# Fitting a helical minibinder to a TnsA endonuclease-like protein

A protein surface that mixes nonpolar and polar groups poses a double problem. A binder has to cover the greasy side chains closely enough to exclude water, while finding partners for any polar groups it buries. The site considered here, on a TnsA endonuclease-like protein from Bradyrhizobium, was of this kind: a helix bearing both aliphatic and polar residues, next to the C-terminal stretch of the chain.

Target sequence, possibly a single domain of the protein: MNGLRKLILKREVELLNERTFATIQESDTGGPVRPLITGREPHPTGRPLCIKAGHRSLPWESMKVEYPFMEIVEVASPVRYFMSQPHKLTMRVTRFATTLDFFPDFELIADARFVCALNKGAPFWLAAMQWKPDGSPFDGRHLVVEAKEDNDRRNKDPDYQHKLELAKDVYGRIGYSFFTIFRSRDLPTAGDWTAGHEVWLDRKTAVTAIDVARVVHVLTAVGGSAPYSTVAAAIAAGPAGRAALAALHVRRMVSIDLTIDIKRDPTVRLMNDGGALL

Starting minibinder: SEAKRRIRRIIRRMKRIFEDIGSRRQARHMDQFLDQVKKEPPLMMIALLLAYLRLVFKFVIPRMEDRREARRVERQLRRIERELRRLRRELQ

Modelled complex:
């Protein structure tokens, strides 16, 4: 059971010798806490279905940053869950009469080794795509992500940066990691994302327990990893096998090495987190 | 064939065991899997059943809330696993 229960949390923390009250308010349904409004249409176009968000269609605000980020986390093997507009953080510092509200762009539940790579400064997409299953159980960590364009004017605003520092400290005190990601550093070029995008396109392919059993059979017979072409063919011939394998990757039954172009026959590894289809 | 009949009897035993496992969603998924396996040749039926049991032991049994029931179910499925391995040897 990995669903979040909706609670309003009040937490008092001390920051730089000041008392700070912080609350996190989440949706009762576990979905986004606010709509993204364009001012033209009542409904945003292109709300992609996100398998890792409980099969919700999630809106995005930025084609340059949020949408590519959503593709990346959907196919990222170390990420089990994500949500856009996951909560409202309210911070009240005792010495000031005002409150600071923060709506982070994303929340993830991701493997500790992936979070460790991010803490060491790895670009987000590379940390996600270079992660390999190592046989250990999933060690889930909460990660809050603020996604920014490189030229976001708030990057130079000291008050905004102070707010982010406060938010990072508050999140840290409740065991959450917090990262700000930037397009040029943390997201791939289109050329570097060909394999990831191909897998993402097939994420909705219907797969069942027999597809999983076929993959488990072929991979365990050879020690837990095999070329992409071998594993895809074990599911079904031609495009159907490839589409099913992509969907199984997104559901974390297998991990395809997405740093390698699909036509170069990357390695596919068995994952230790396959309960959703059982 | 005689092999398929023996495997189908094992499948019926597995279906009864899975009806006792927790969630209705899991039971439906397991039942659908077992019905699909019946369409395969005997050695492939055995291979798929053994692969599926590996997943059940790894992901389903440890997550059952009733630990006494989990141990009972695991013992029953381990017996089935041994029967399947024996049958595979006979058919090879």
């Amino acid at each position: 059971m990995n669903g979040l229960r909706k609670l309003i949390l009040k937490r008092e923390v001390e920051l730089l010798n000041e008392r700070t009250f912080a609350t996190i308010q989440e949706s009762d349904t576990g979905g986004p806490v606010r709509p993204l409004i364009t001012g033209r249409e009542p409904h945003p176009t292109g709300r992609p279905l996100c398998i890792k968000a409980g099969h919700r269609s999630l809106p995005w605000e930025s084609m340059k940053v949020e949408y590519p980020f959503m593709e990346i986390v959907e196919v990222a093997s170390p990420v089990r869950y994500f949500m856009s507009q996951p909560h409202k953080l309210t911070m009240r510092v005792t010495r000031f009469a005002t409150t600071l509200d923060f709506f982070p762009d994303f929340e993830l539940i991701a493997d500790a080794r992936f979070v460790c790579a991010l803490n060491k400064g790895a670009p987000f997409w590379l940390a996600a795509m270079q992660w390999k299953p190592d046989g250990s159980p999933f060690d889930g960590r909460h990660l809050v992500v603020e996604a920014k364009e490189d030229n976001d004017r708030r990057n130079k605003d000291p008050d905004y940066q102070h707010k982010l520092e406060l938010a990072k400290d508050v999140y840290g005190r409740i065991g959450y990691s917090f990262f700000t990601i930037f397009r040029s550093r943390d997201l791939p070029t289109a050329g570097d994302w060909t394999a990831g995008h191909e897998v993402w396109l097939d994420r909705k392919t219907a797969v069942t327990a027999i597809d999983v059993a076929r993959v488990v059979h072929v991979l365990t017979a050879v020690g837990g990893s095999a070329p992409y072409s071998t594993v895809a063919a074990a599911i079904a011939a031609g495009p159907a096998g490839r589409a099913a394998l992509a969907a199984l990757h997104v559901r974390r039954m297998v991990s395809i090495d997405l740093t390698i172009d699909i036509k170069r026959d990357p390695t596919v590894r068995l994952m230790n987190d396959g309960g959703a289809l059982l | 064939s005689e092999a398929k009949r023996r495997i189908r009897r094992i499948i019926r035993r597995m279906k009864r065991i899975f009806e006792d496992i927790g969630s209705r969603r899991q039971a439906r998924h397991m039942d659908q899997f077992l019905d699909q396996v019946k369409k395969e040749p005997p050695l492939m039926m055995i291979a798929l059943l053994l692969a599926y049991l590996r997943l059940v032991f790894k992901f389903v049994i440890p997550r059952m809330e009733d630990r006494r029931e989990a141990r009972r179910v695991e013992r029953q499925l381990r017996r089935i696993e041994r029967e399947l391995r024996r049958l595979r040897r006979e058919l090879q």

All structures and outcomes below were computed, so the verdicts reflect predictions and not measured affinities.

In the starting model, binder helices 2 and 3 lay against the target helix running through A209, I210, A213, V216 and H217. Binder E40, in the connecting loop, formed a salt bridge with target R214, while the far end of helix 3 met the target's tail, from N272 to L278. Each mutant was made from, and compared with, the best design so far, called the baseline.

## 1. L55Y+V60F

Relative to the starting design, L55Y+V60F strengthened the predicted association with the target. In binder helix 3, L55 had touched target V212, V216 and L278, whereas the longer tyrosine kept V212 and reached M253. Binder V60 had rested on target L278, but F60 found no lasting partner.

Helix 2 gained contacts: binder R25 met target L278, H29 met target A209, and Q32 hydrogen-bonded to the A209 backbone. Meanwhile, binder Y52 and F59 left target L278, and K58 lost its hydrogen bond to target N272. Neither mutation could be credited alone, and both entered the baseline.

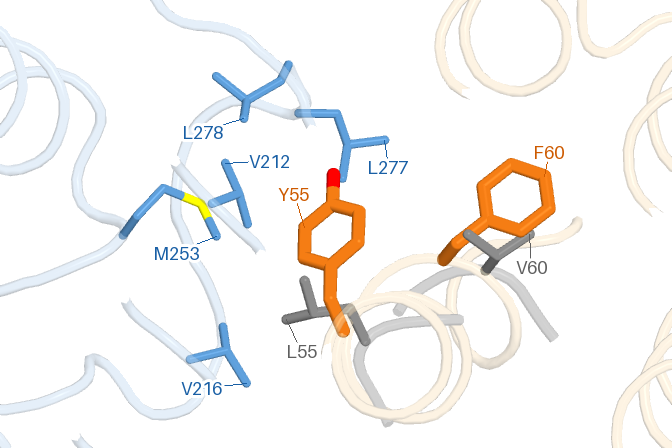
L55Y+V60F near target V212, V216, M253, L277 and L278, with old side chains in gray, new ones in orange and target residues in blue. Here and below, any dashes link polar atoms that lie close in one sampled model; the description keeps to bonds found in a majority of the models.

## 2. L87F

For the L87F mutant, the predicted affinity held about steady. This position in binder helix 4 made no persistent contact with the target as either leucine or phenylalanine, which probably explains why the larger ring mattered so little. Binder F59 picked up a contact with target M253 without evident benefit, and the baseline was kept.

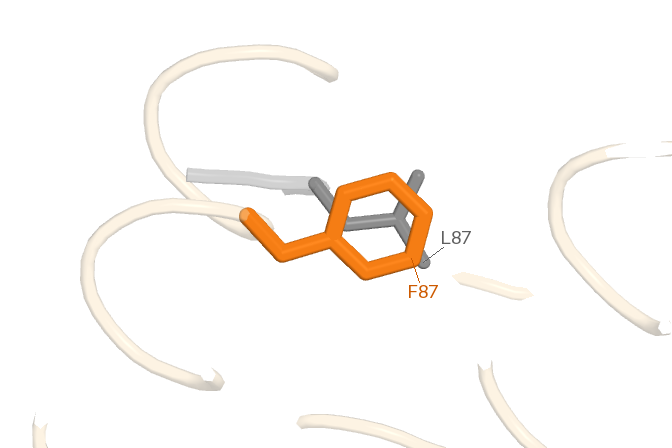
L87F, with no target residue near enough to be drawn.

## 3. Q32L+F33I+Q36L+A51L

In the Q32L+F33I+Q36L+A51L mutant, the modelled interaction was greatly weakened. The binder settled in a different pose. Its A51, in helix 3, had nestled against target A213, V216 and H217, but L51 lay by T208, A209 and L278. Helix 2 took over the vacated patch through L32 and L36, while I33 retained only target I210. The hydrogen bond from binder position 32 to target A209 gave way to a backbone bond with H217.

Leucine may have been too large for the alanine's place, although the other mutations could also have driven the shift. None was kept.

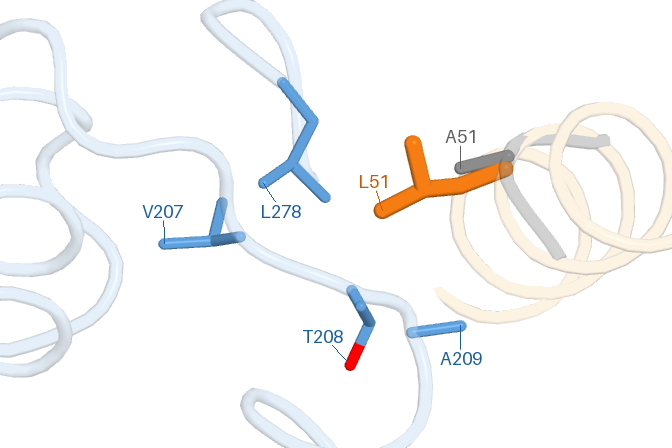
A51L near target V207, T208, A209 and L278, with the old binder laid onto the new pose.

## 4. L48I+A51L+R54W+F59W

For L48I+A51L+R54W+F59W, predicted binding was far lower. The mutant could not be placed reliably on the target, so there were no new contacts to interpret. In the baseline, these helix 3 residues had spanned the site, from binder L48 on target A213 and R214 to binder F59 on target N272, D273 and G274. Adding a leucine and two tryptophans to that face plausibly prevented a close approach. The baseline stood.

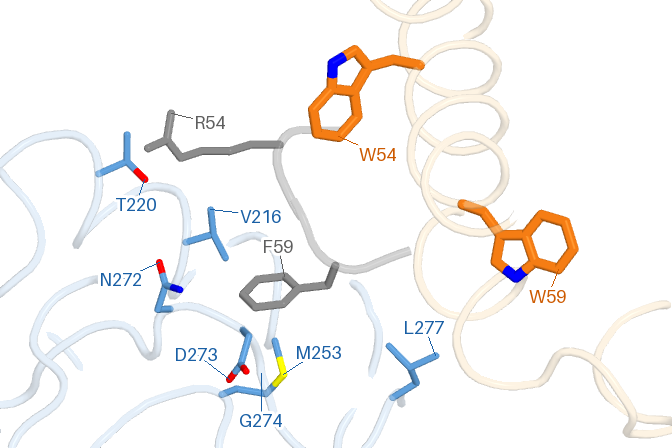
F59W and R54W, with the mutant laid onto the earlier pose, near target V216, T220, M253, N272, D273, G274 and L277.

## 5. Q36Y

Relative to the baseline, Q36Y weakened the computed association. Binder Q36, in helix 2, had leaned on target I210. Tyrosine preserved that contact and also touched and hydrogen-bonded to target R214. The contacts did not explain the decline, a reminder that an extra hydrogen bond need not improve a design. Glutamine stayed.

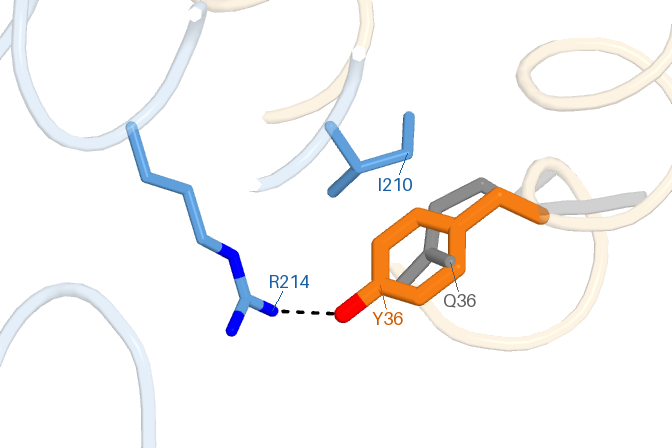
Q36Y beside target I210 and R214.

## 6. Q36F

For the Q36F mutant, the predicted affinity declined sharply. Phenylalanine still touched target I210, but had no hydroxyl to offer R214. On helix 3, binder A51 lost target V216 and K58 lost target N272, although Y55 gained target L278. Together with the tyrosine result, this suggested that a rigid aromatic ring suited position 36 less well than a flexible polar chain. The mutation was dropped.

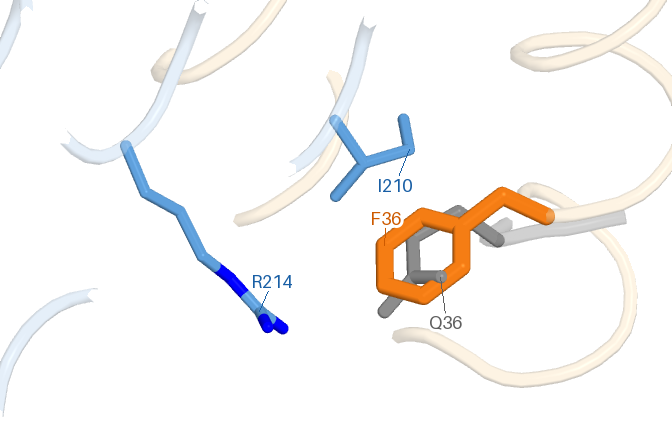
Q36F beside target I210 and R214.

## 7. F59N

In the F59N mutant, the predicted interaction was strengthened. The binder's phenylalanine had lain across the target loop of N272, D273 and G274. Asparagine only grazed target M253, D273, G275, A276 and L277, while binder R63 gained a contact with target G274.

This loop is rich in polar side chains and glycine backbone, so a small amide was plausibly a better neighbor than a hydrophobic ring, even with lighter contact. F59N joined the baseline.

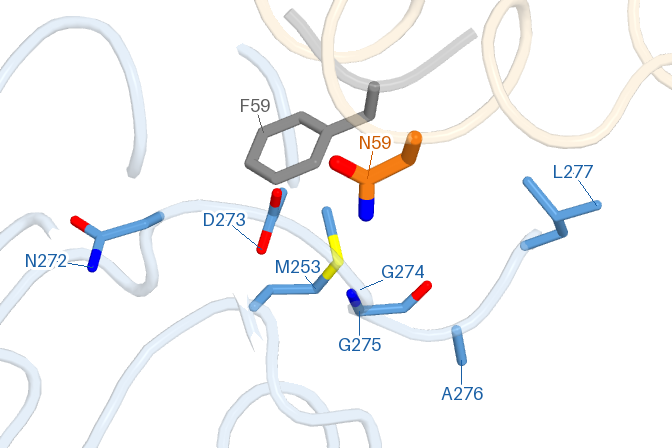
F59N among target M253 and the residues from N272 to L277.

## 8. H29N+Q36R+Y55V+K58Q

For H29N+Q36R+Y55V+K58Q, computed binding was roughly steady. In binder helix 2, N29 kept target A209 but let go of L278, and R36 kept target I210 while bringing a positive charge close to R214. In helix 3, Y55 had touched target V212 and M253 and, in this baseline, hydrogen-bonded to the L278 backbone. Valine instead met V216, M253 and L277. Binder Q58, like the lysine, only brushed target N272.

Binder R54 and R63 also lost contacts. Gains and losses may have cancelled, or each may have been small. The baseline was unchanged.

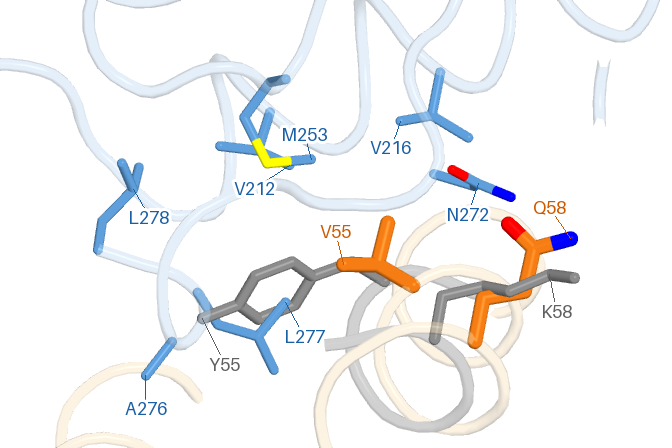
Y55V and K58Q near target V212, V216, M253, N272, L277 and L278.

## 9. A51Q

Relative to the baseline, A51Q greatly weakened the predicted association. The binder's alanine had fitted against target A213, V216 and H217, whereas glutamine touched only H217. The disruption spread: binder F33 lost target A209 and A213, and binder R54 lost target V216.

This mutant isolated position 51. The likely reading was that the helices approached closely enough there to admit a methyl group, and a longer side chain wedged them apart. Alanine was retained.

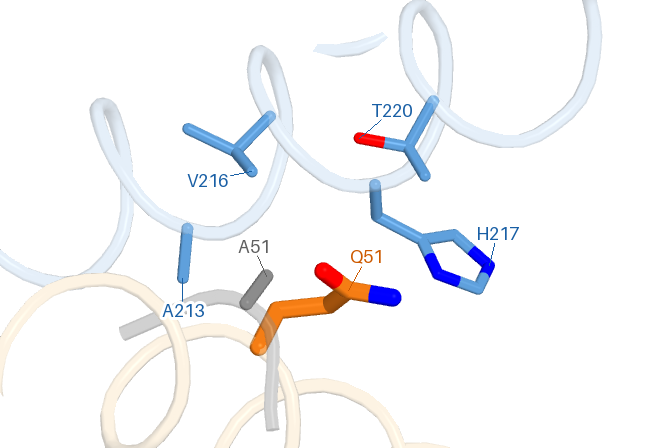
A51Q facing target A213, V216, H217 and T220.

## 10. L48D+A51M+Y55M+K58H

For the L48D+A51M+Y55M+K58H mutant, the predicted affinity fell steeply. No dependable binding arrangement emerged, so any explanation rested on the old contacts. Methionine again enlarged binder position 51, and aspartate put a charge where leucine had covered target A213 and R214. Burying a carboxylate is costly, and the nearby arginine may not have compensated. None of these helix 3 mutations was carried forward.

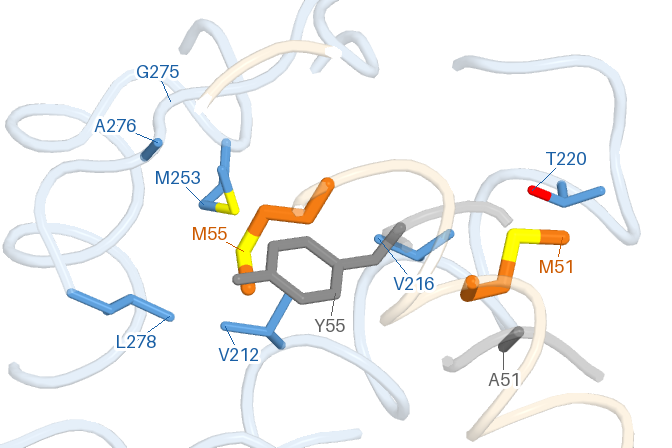
Y55M and A51M near target V212, V216, T220, M253 and L278.

## 11. Q32E

In the Q32E mutant, the modelled interaction was essentially preserved. Glutamate, like glutamine, touched target T208 and hydrogen-bonded to the A209 backbone. The two side chains have similar shapes and both can accept a hydrogen bond, which probably made them interchangeable here. Binder H29 and R63 lost contacts with the target's tail at little apparent cost. The baseline kept Q32.

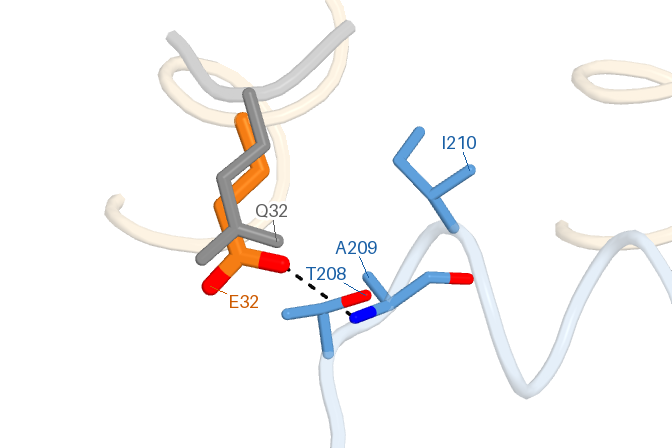
Q32E beside target T208, A209 and I210.

## 12. Q26P+Q32E+F33L+Y55V

For Q26P+Q32E+F33L+Y55V, predicted binding was higher. In binder helix 2, P26 skimmed target L278, where glutamine had lacked a stable contact, and E32 maintained the bond to the target A209 backbone. L33 kept target A209 and I210 but gave up A213. In helix 3, V55 sat against target M253 and L278, without the tyrosine's V212 contact or hydrogen bond.

New hydrogen bonds linked binder R25 to the target A276 backbone, and binder N59 to both the side chain and backbone of target N272. Binder H29, R54 and F60 shed contacts with target L278, T220 and L277, respectively. Trimming the aromatic residues may have let the tail settle against polar partners, but no single mutation could be credited, and Q32E alone had been neutral. All four entered the baseline.

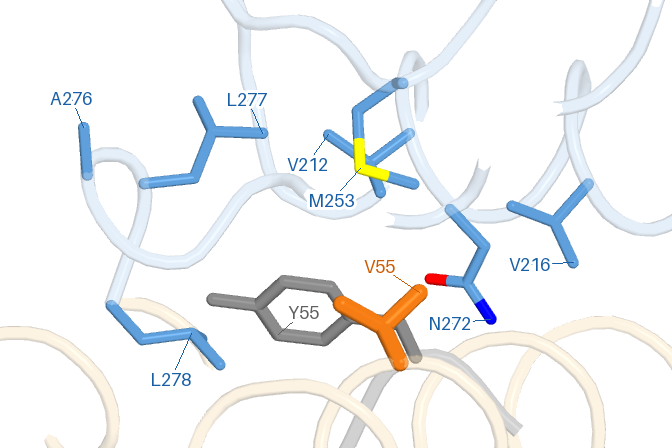
Y55V near target V212, V216, M253, N272, L277 and L278.

## 13. I21L+R25I+Q36E+M44E

Relative to the baseline, I21L+R25I+Q36E+M44E weakened the computed association. Binder position 21, in helix 1, remained out of contact, and E44, in helix 3, lost methionine's faint touch on target H217. Binder I25 still met target L278 but could not reproduce arginine's hydrogen bond to A276. Binder K58 lost its contact with target N272, and N59 its hydrogen bonds there.

Binder E36 gained a salt bridge with target R214, and H29 and Y52 added contacts with the tail's leucines, but the lost hydrogen bonds may have mattered more. The set was discarded.

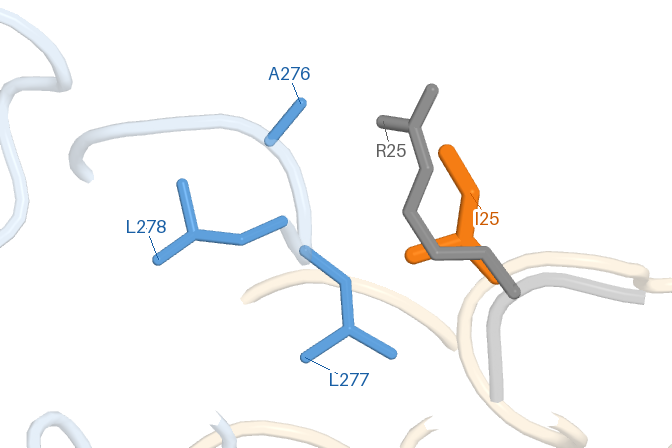
R25I beside target A276, L277 and L278.

## 14. E32P

For the E32P mutant, the predicted affinity declined. Proline still touched target T208 but lost both the contact with A209 and the hydrogen bond to its backbone. That loss was a likely cause, and proline may also have distorted binder helix 2. A new contact between binder V55 and target V212 did not compensate, so E32 stayed.

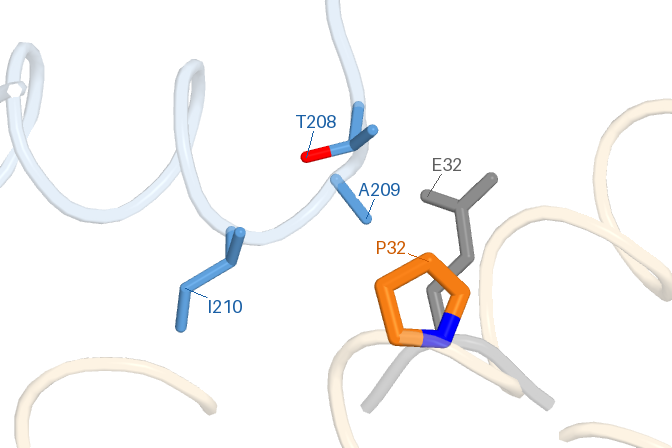
E32P beside target T208, A209 and I210.

## The resulting design

The best design was mutant 12, which differed from the start by Q26P+Q32E+F33L+L55V+F59N+V60F. Its predicted binding was far better than that of the starting design, and its interface was modelled with confidence.

Final sequence: SEAKRRIRRIIRRMKRIFEDIGSRRPARHMDELLDQVKKEPPLMMIALLLAYLRVVFKNFIPRMEDRREARRVERQLRRIERELRRLRRELQ

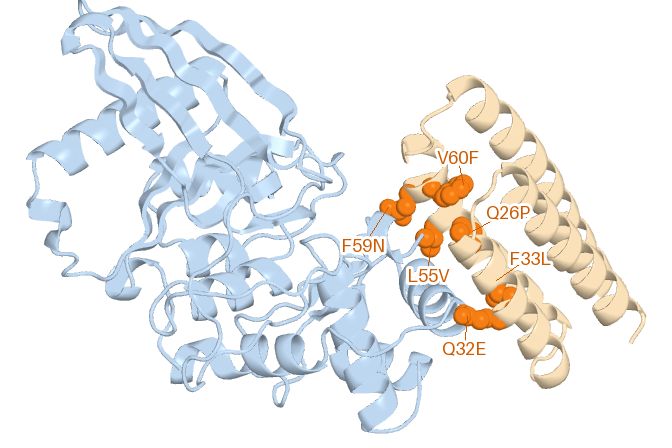
The whole final complex, with the target in pale blue, the binder in pale orange and the side chains that differ from the start as orange spheres.

## What this target wants from a binder

Against the target helix, the predictions favored a compact nonpolar core: alanine at binder position 51, facing target A213, V216 and H217, supported by binder L33, A47, L48 and Y52. Around it, they favored glutamine or glutamate at position 32 to bond with the target A209 backbone, and a flexible polar residue at 36. The salt bridge from binder E40 to target R214 remained in the best design, though it was never tested by mutation.

Along the target's tail, the predictions favored polar partners, most clearly asparagine at binder position 59 for the loop around target N272. In the best design, binder R25 bonded to the target A276 backbone and R63 paired with target D273, while binder V55 and F60 covered target L278.

The predictions argued against enlarging binder position 51, placing an aromatic ring at 36 or putting proline at 32. Less certainly, since these changes came only in combination, they also disfavored a charge at 48 and the loss of arginine at 25.